# A nanobody against acyl-CoA-binding protein

The target is a eukaryotic acyl-CoA-binding protein, a small helical carrier of fatty acyl-CoA esters. The site spans helical surfaces and a connecting loop, mixing hydrophobic side chains with lysines.

Target sequence: MSLQEKFDQAAANVKNLKALPTYAQLLNLYAHFKQATVGDADPANRPGLLDLKGKAKFDAWHKLAGTSKEDAQKAYIEIVEGLIASIGLKE

Starting nanobody: QVQLVESGGALVQPGGSLRLSCAASGFTFDDYVSRWYRQAPGKEREWVAGMSDFGPFRSYEDSVKGRFTISRDDARNTVYLQMNSLKPEDTAVYYCNVEGERDYWGQGTQVTVSS

Predicted structure:
């Protein structure tokens, strides 16, 4: 399978985990998914000082700035493989 | 002080429906994960359903899939569990859990499914 095909399969597998991952695990998946699909976070889009929603997501994504889309895909796949090993997949 | 309060538990006949609510107060989350658990008499607490702010993820324990739906109204700071086609084995105390940087639990609401 190509890297892109492996990445797409990993994203599908996340939805088929036996249980929902923890907050920290989901935040890490989100950040790598955004870096893999969009690239670097744009600091101009950081949620405003009165908008508490999305701040953690943006900050986690922004920490990955400079990571290539390809490397973010590889990291995302590894994270998902770890979750499958610890949580398991539904049939 | 953060509080989660579940409501909507009742006695209902098999095949019936209930909607549970979990109202959160005293906190503002950046982002969070919401879950429902249940505990039947003499059993361990078990996970039922979950959803998160990190995507359109909704996940369900196999025995409730297709019958239960988790949802959230962020404006009201409330999580819901819509329970359809209820069975006697769904009888339990249902607990709301909200996870962010801290982990919060409600006190539970009793659901009884009996003729």

Every structure and binding effect described here is predicted by computation rather than measured. Numbering is sequential along each chain, with no antibody scheme applied. Each variant is built on, and compared with, the reference, meaning the best design so far.

## CDR2 and CDR3 along the target's loop

The first variant combines G50D in CDR2 with E99D in CDR3. Binder Gly50 only grazes target Leu20, while Glu99 packs against target Thr22 and Tyr23 and hydrogen-bonds to the Tyr23 backbone. Next to the starting design, this variant is predicted to bind better, and it becomes the reference. Asp99 keeps its hydrogen bond, Asp50 packs against Leu20, and both Asp50 and binder Arg35 now bond to the Leu20 backbone. Anchoring this loop plausibly helps, though the two changes are not separated here.

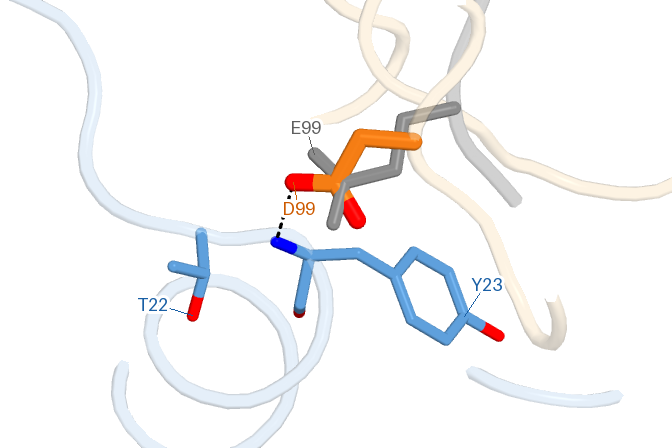
E99D beside target Thr22 and Tyr23, with the old side chain gray, the new one orange and target residues blue. Dashes in these pictures mark polar contacts in a single prediction; the text counts only contacts that most of the models share.

D50G removes the aspartate bonded to target Leu20, while F57L replaces a CDR2 ring lying against target Lys15. Together they render the binder less potent in the prediction. Gly50 hardly reaches Leu20, binder Arg35 loses its bond there, and Leu57 finds no stable contact. The loosened loop is a likely cause.

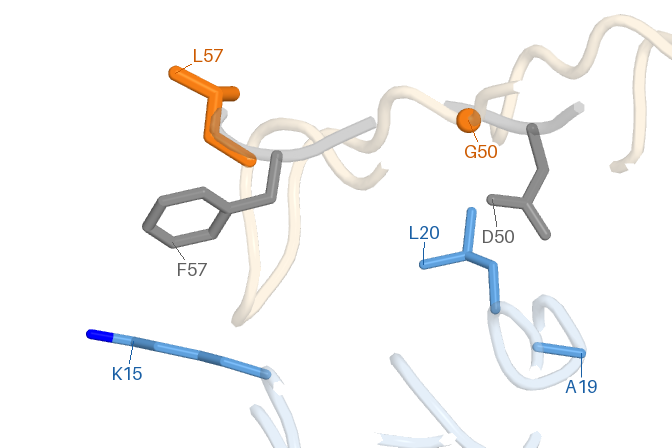
D50G and F57L near target Lys15, Ala19 and Leu20.

R58I changes a CDR2 arginine that has no lasting contact with the target. The computed verdict is strongly detrimental. Ile58 has none either, and binder Ser52 gains packing against target Leu20, so the contacts leave the loss unexplained.

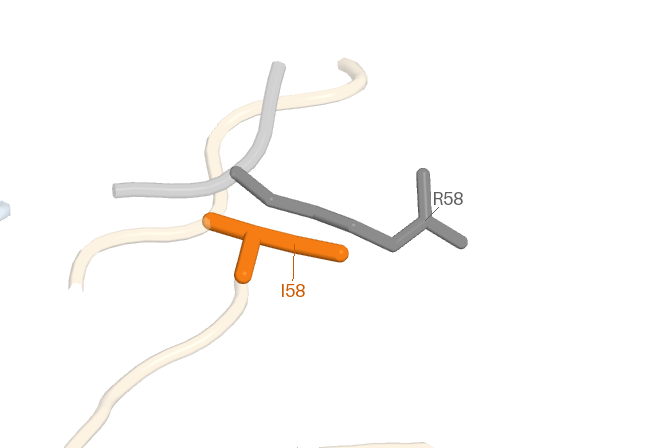
R58I, with no target residue close enough to draw.

## Loops facing the target's lysines and Tyr23

D30E lengthens a CDR1 aspartate that hydrogen-bonds along the target backbone from Lys53 to Ala56. It comes with G100Y, at a CDR3 glycine that brushes target Tyr23. If both are introduced, binding is expected to be severely impaired. No reliable bound arrangement emerges. Glutamate may overshoot the backbone groups, or tyrosine may crowd the interface.

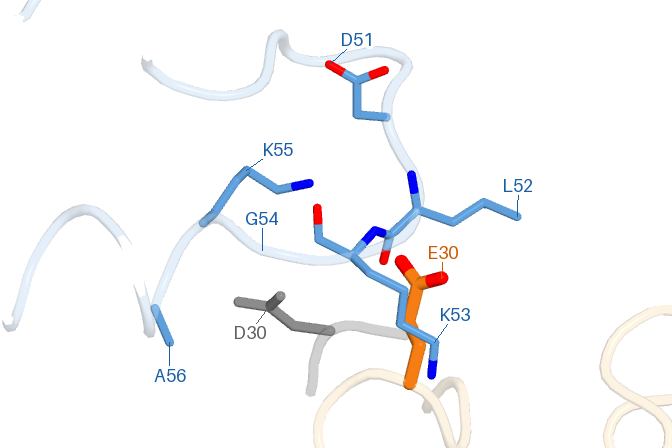
D30E, laid onto the earlier design's pose, beside the target stretch from Asp51 to Ala56.

D30S shortens the same aspartate, and F54I replaces the CDR2 ring nestled among target Tyr23, Leu26, Leu27, Tyr30 and Lys57. Against the reference, this variant is predicted to bind far worse. Its placement on the target is uncertain. Serine lacks the charge and reach of aspartate, which could matter, but either change may contribute.

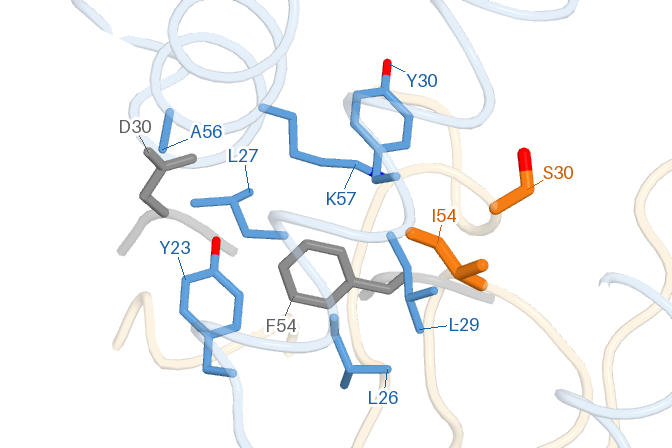
F54I and D30S with target Tyr23, Leu26, Leu27, Tyr30, Ala56 and Lys57.

F57R replaces the ring against target Lys15, and S59D alters a CDR2 serine that skims target residues 17–20 and Lys90. The pair makes the binder much less potent in the model. There is no dependable complex to inspect. Arginine may be repelled by Lys15, and aspartate may be costly to bury against the loop.

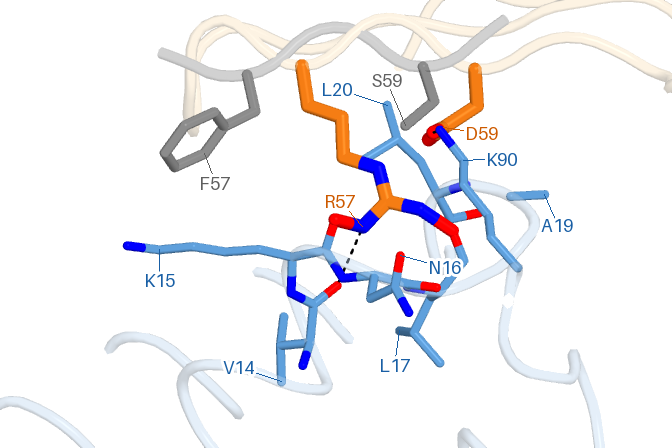
F57R and S59D near target Val14, Lys15, Leu17, Ala19, Leu20 and Lys90.

F54I is now paired with G100S, changing the ring among the target's helices and the glycine beside target Tyr23. The predicted verdict is detrimental. Ile54 keeps the ring's partners and Ser100 still only brushes Tyr23, although binder Asp53 stops packing against target Lys53. So small a shift does not reveal which change is responsible.

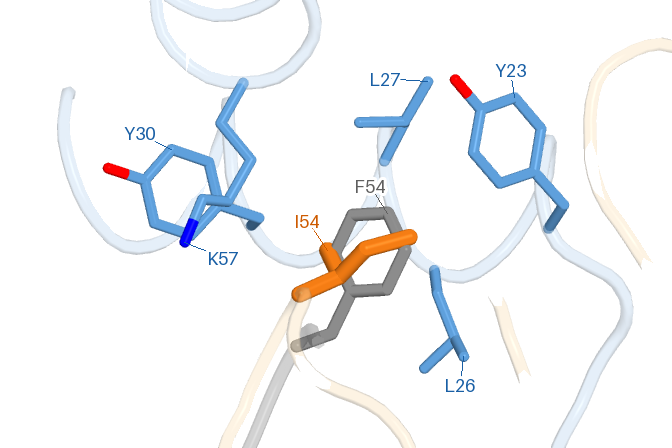
F54I among target Tyr23, Leu26, Leu27, Tyr30 and Lys57.

## CDR1 and its neighbors

V33I enlarges a CDR1 valine resting on target Tyr23, while D99V replaces the aspartate bonded to that tyrosine's backbone. With both in place, the forecast is a large impairment. The binder has no well-defined position. A valine side chain cannot accept the hydrogen bond, and isoleucine may be too bulky alongside it.

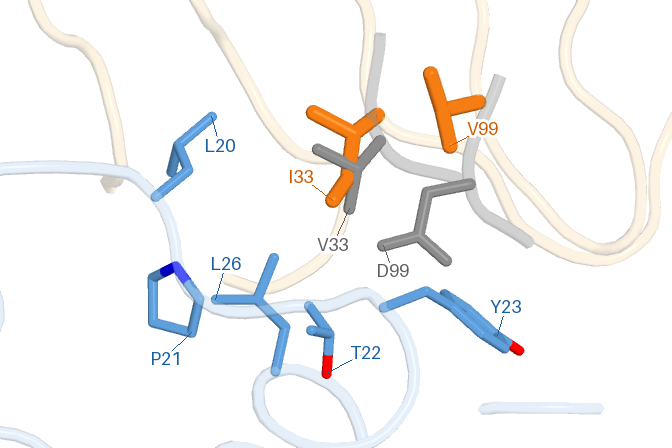
V33I and D99V near target Leu20, Pro21, Thr22, Tyr23 and Leu26.

D30S and G100S put serines in place of the aspartate bonded to target residues 53–56 and the glycine near target Tyr23. Compared with the reference, the variant is modelled as binding far worse. No convincing complex forms. Both D30S variants lose their placement, whereas G100S with F54I retains it, which casts suspicion on the loss of Asp30.

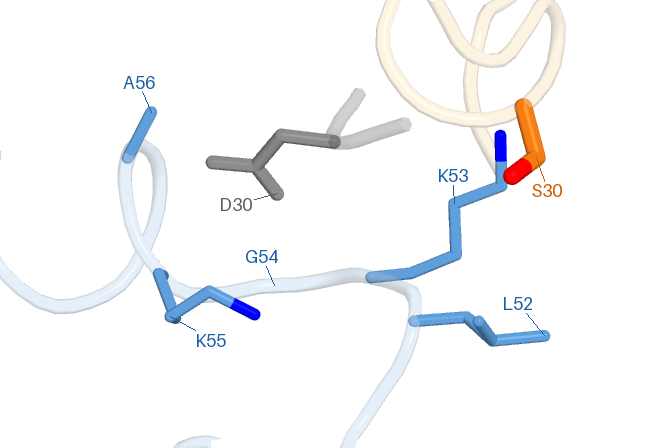
D30S, laid onto the earlier design's pose, beside target residues Leu52 to Ala56.

D31N neutralizes a CDR1 aspartate that forms a salt bridge with target Lys57 and bonds to the backbone of target Gly54. S59Q lengthens the serine skimming the target's loop. These changes leave the binder much less potent by prediction. Its position is unresolved. Asparagine cannot form the salt bridge, and glutamine may not fit beside the loop.

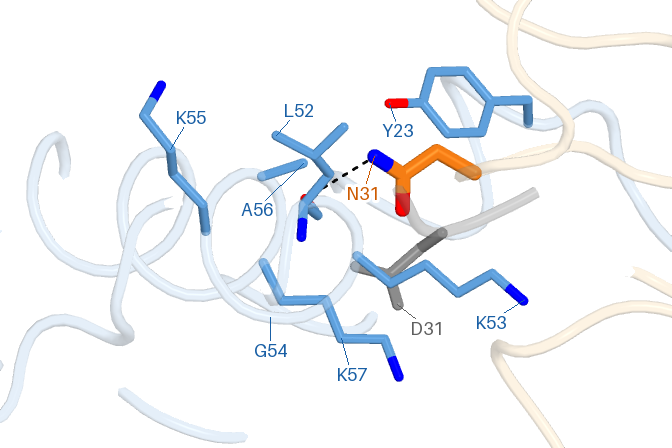
D31N near target Tyr23, Lys53, Gly54 and Lys57.

Y32I replaces a CDR1 tyrosine in light contact with target Tyr23 and Lys53. D53W replaces a CDR2 aspartate that pairs with target Lys53 and hydrogen-bonds through its backbone to target Lys57. The modelled verdict is strongly detrimental. The complex is too uncertain to read. Trading a charge pair for a bulky indole is one plausible cost.

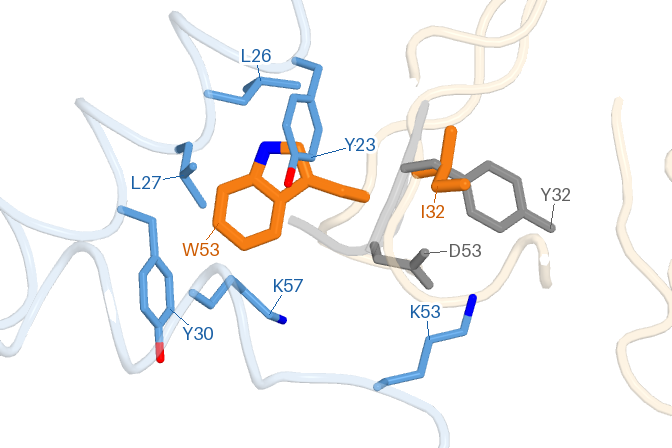
D53W and Y32I, laid onto the earlier design's pose, near target Tyr23, Tyr30, Lys53 and Lys57.

D31R reverses the charge paired with target Lys57, and F54Y adds a hydroxyl to the ring lying against target Leu26 and Leu27. If they are introduced, a major impairment of binding is predicted. No trustworthy arrangement results. Arginine probably suits this lysine-rich stretch poorly, and the hydroxyl may be hard to bury.

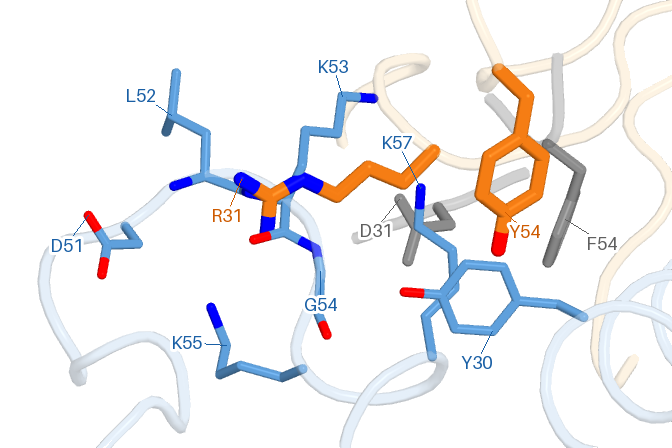
F54Y and D31R, laid onto the earlier design's pose, near target Tyr30, Lys53, Lys55 and Lys57.

## CDR2 and the target's hydrophobic surface

F54I, at the ring between target Tyr23 and Tyr30, is combined with G100A, at the glycine grazing Tyr23. Beside the reference, this variant is expected to bind worse. Ile54 no longer reaches Tyr30, Ala100 adds no real contact, and binder Asp30 loses hydrogen bonds to target residues 53–55. Every variant with a side chain at position 100 fares worse, hinting that glycine suits CDR3, but none changes that position alone.

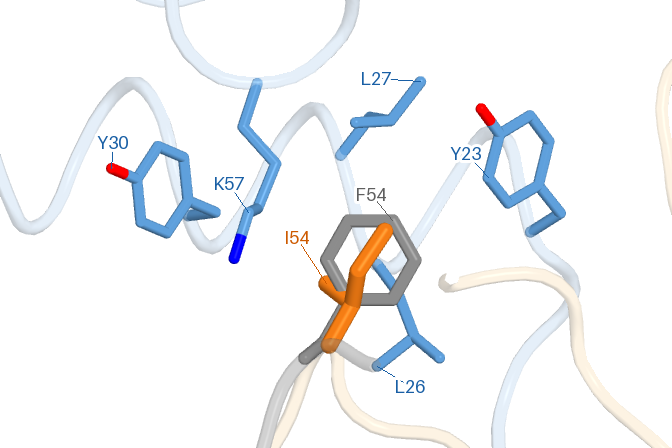
F54I with target Tyr23, Leu26, Leu27, Tyr30 and Lys57.

D50G on its own removes the side chain that packs against target Leu20 and bonds to its backbone. It renders the binder far less potent in the calculation. Binder Arg35 again loses its Leu20 bond, and Trp47 comes off target Ala19. This isolates the value of Asp50, which seems to organize its neighbors along the loop. The drop is milder when F57L accompanies it, so that change may be helpful.

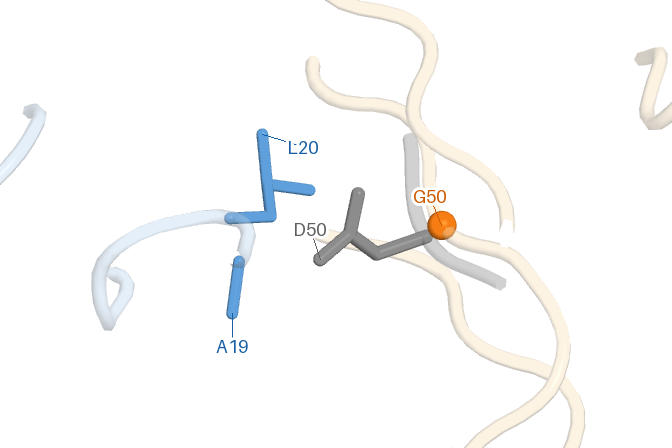
D50G beside target Ala19 and Leu20.

G55L adds a side chain at a CDR2 glycine with no persistent target contact, and F57L replaces the ring on target Lys15. The computed verdict is beneficial, and the variant becomes the reference. Leu55 packs against target Val14, Leu20 and Leu26, while Leu57 keeps the Lys15 contact. Binder Tyr32 also settles onto target Tyr23, though Asp30 gives up several hydrogen bonds. Covering the hydrophobic patch is the likeliest gain, but the two changes share the credit.

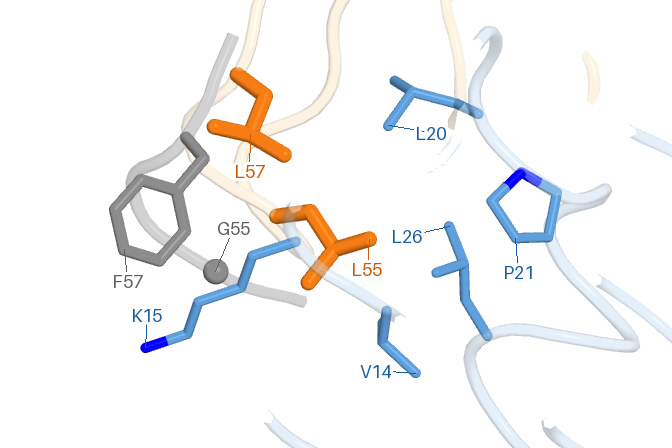
G55L and F57L with target Val14, Lys15, Leu20, Pro21 and Leu26.

V33A trims the valine now touching target Leu20 and Tyr23, and L57F restores the ring beside target Lys15. With these introduced, binding is predicted to suffer greatly. The binder cannot be placed with confidence. Alanine may leave a gap, or phenylalanine, tolerated earlier, may crowd the binder's new Leu55.

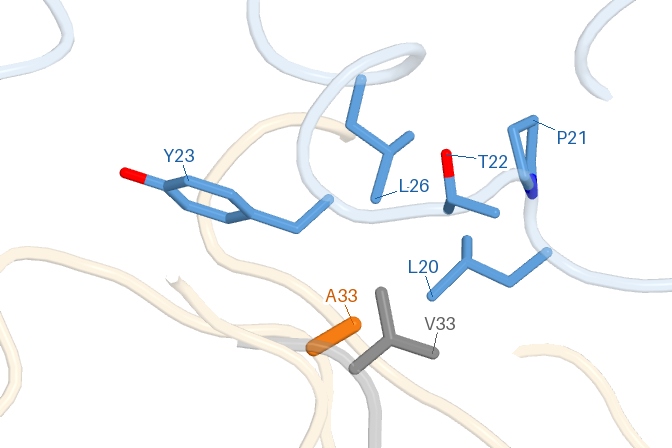
V33A near target Leu20, Pro21, Thr22, Tyr23 and Leu26.

F54I is made alone, replacing the ring that contacts target Tyr23, Leu26, Leu27, Tyr30 and Lys57. Next to the reference, the variant is predicted to bind better, and it is carried forward. Ile54 keeps all those partners except Tyr30. Binder Asp31 packs against Lys57, and framework Asp74 forms a salt bridge with target Lys53. The smaller side chain may seat better alongside Leu55, or the earlier F54I losses may stem from the accompanying changes at positions 30 and 100.

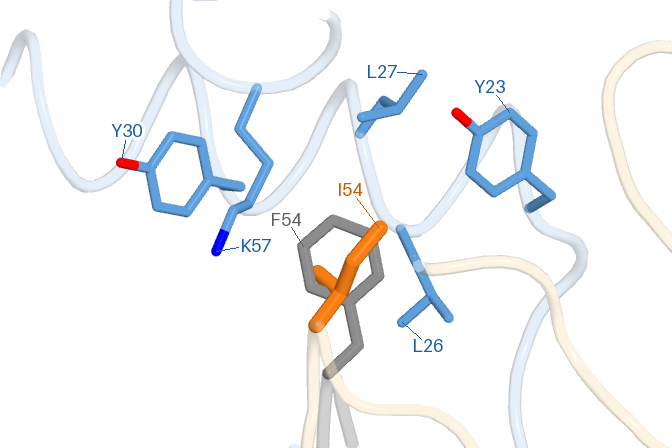
F54I surrounded by target Tyr23, Leu26, Leu27, Tyr30 and Lys57.

L55Y puts an aromatic ring in place of the leucine touching target Val14, Leu20 and Leu26. The change makes the binder less potent in the prediction. Tyr55 reaches target Leu29 but loses Leu20, and binder Asp99 no longer packs against target Tyr23. The long, rigid side chain probably fits this patch less closely.

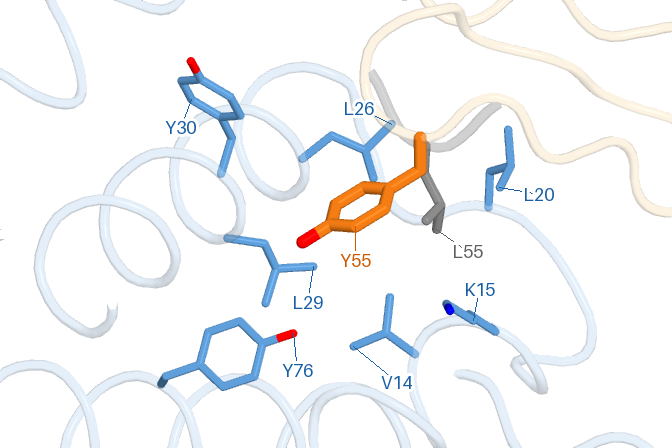
L55Y among target Val14, Leu20, Leu26, Leu29, Tyr30 and Tyr76.

## What the target asks of a binder

The best design carries G50D, F54I, G55L, F57L and E99D, and is predicted to bind far better than the start, with a confidently modelled interface.

Final nanobody: QVQLVESGGALVQPGGSLRLSCAASGFTFDDYVSRWYRQAPGKEREWVADMSDILPLRSYEDSVKGRFTISRDDARNTVYLQMNSLKPEDTAVYYCNVDGERDYWGQGTQVTVSS

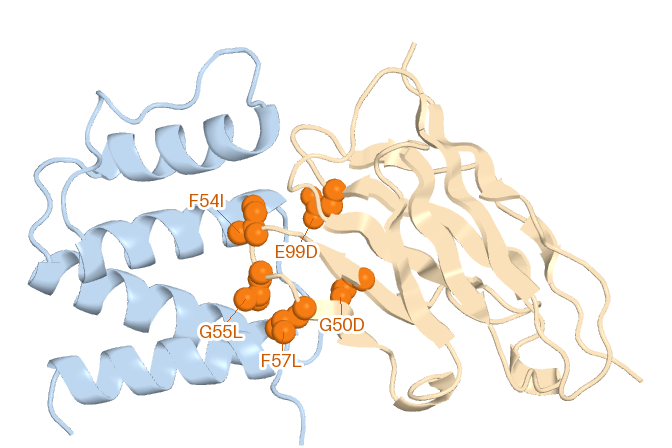
The whole final complex, target pale blue and binder pale orange, with side chains that differ from the start as orange spheres.

The predictions favor aliphatic CDR2 side chains over the target's hydrophobic surface: Ile54 against Tyr23, Leu26 and Leu27, Leu55 against Val14, Leu20 and Leu26, and Leu57 beside Lys15. Binder Tyr32 and Val33 add packing on target Tyr23, and Trp47 covers target Ala19.

They also favor polar anchors on the target's exposed backbone, with Asp50 at Leu20, Arg35 at Leu20 and Pro21, and Asp99 at Tyr23. Acidic residues appear to suit the lysine-rich edge, where binder Asp31 meets target Lys57 and Asp74 pairs with target Lys53.

The clearest changes to avoid are glycine at binder position 50, tyrosine at 55, and isoleucine at 58, despite that position's lack of target contact. More tentatively, since the evidence comes from paired changes, the predictions favor keeping Asp30, Asp31, Val33, Asp53, Ser59 and Gly100, and avoiding new positive charge beside the target's lysines.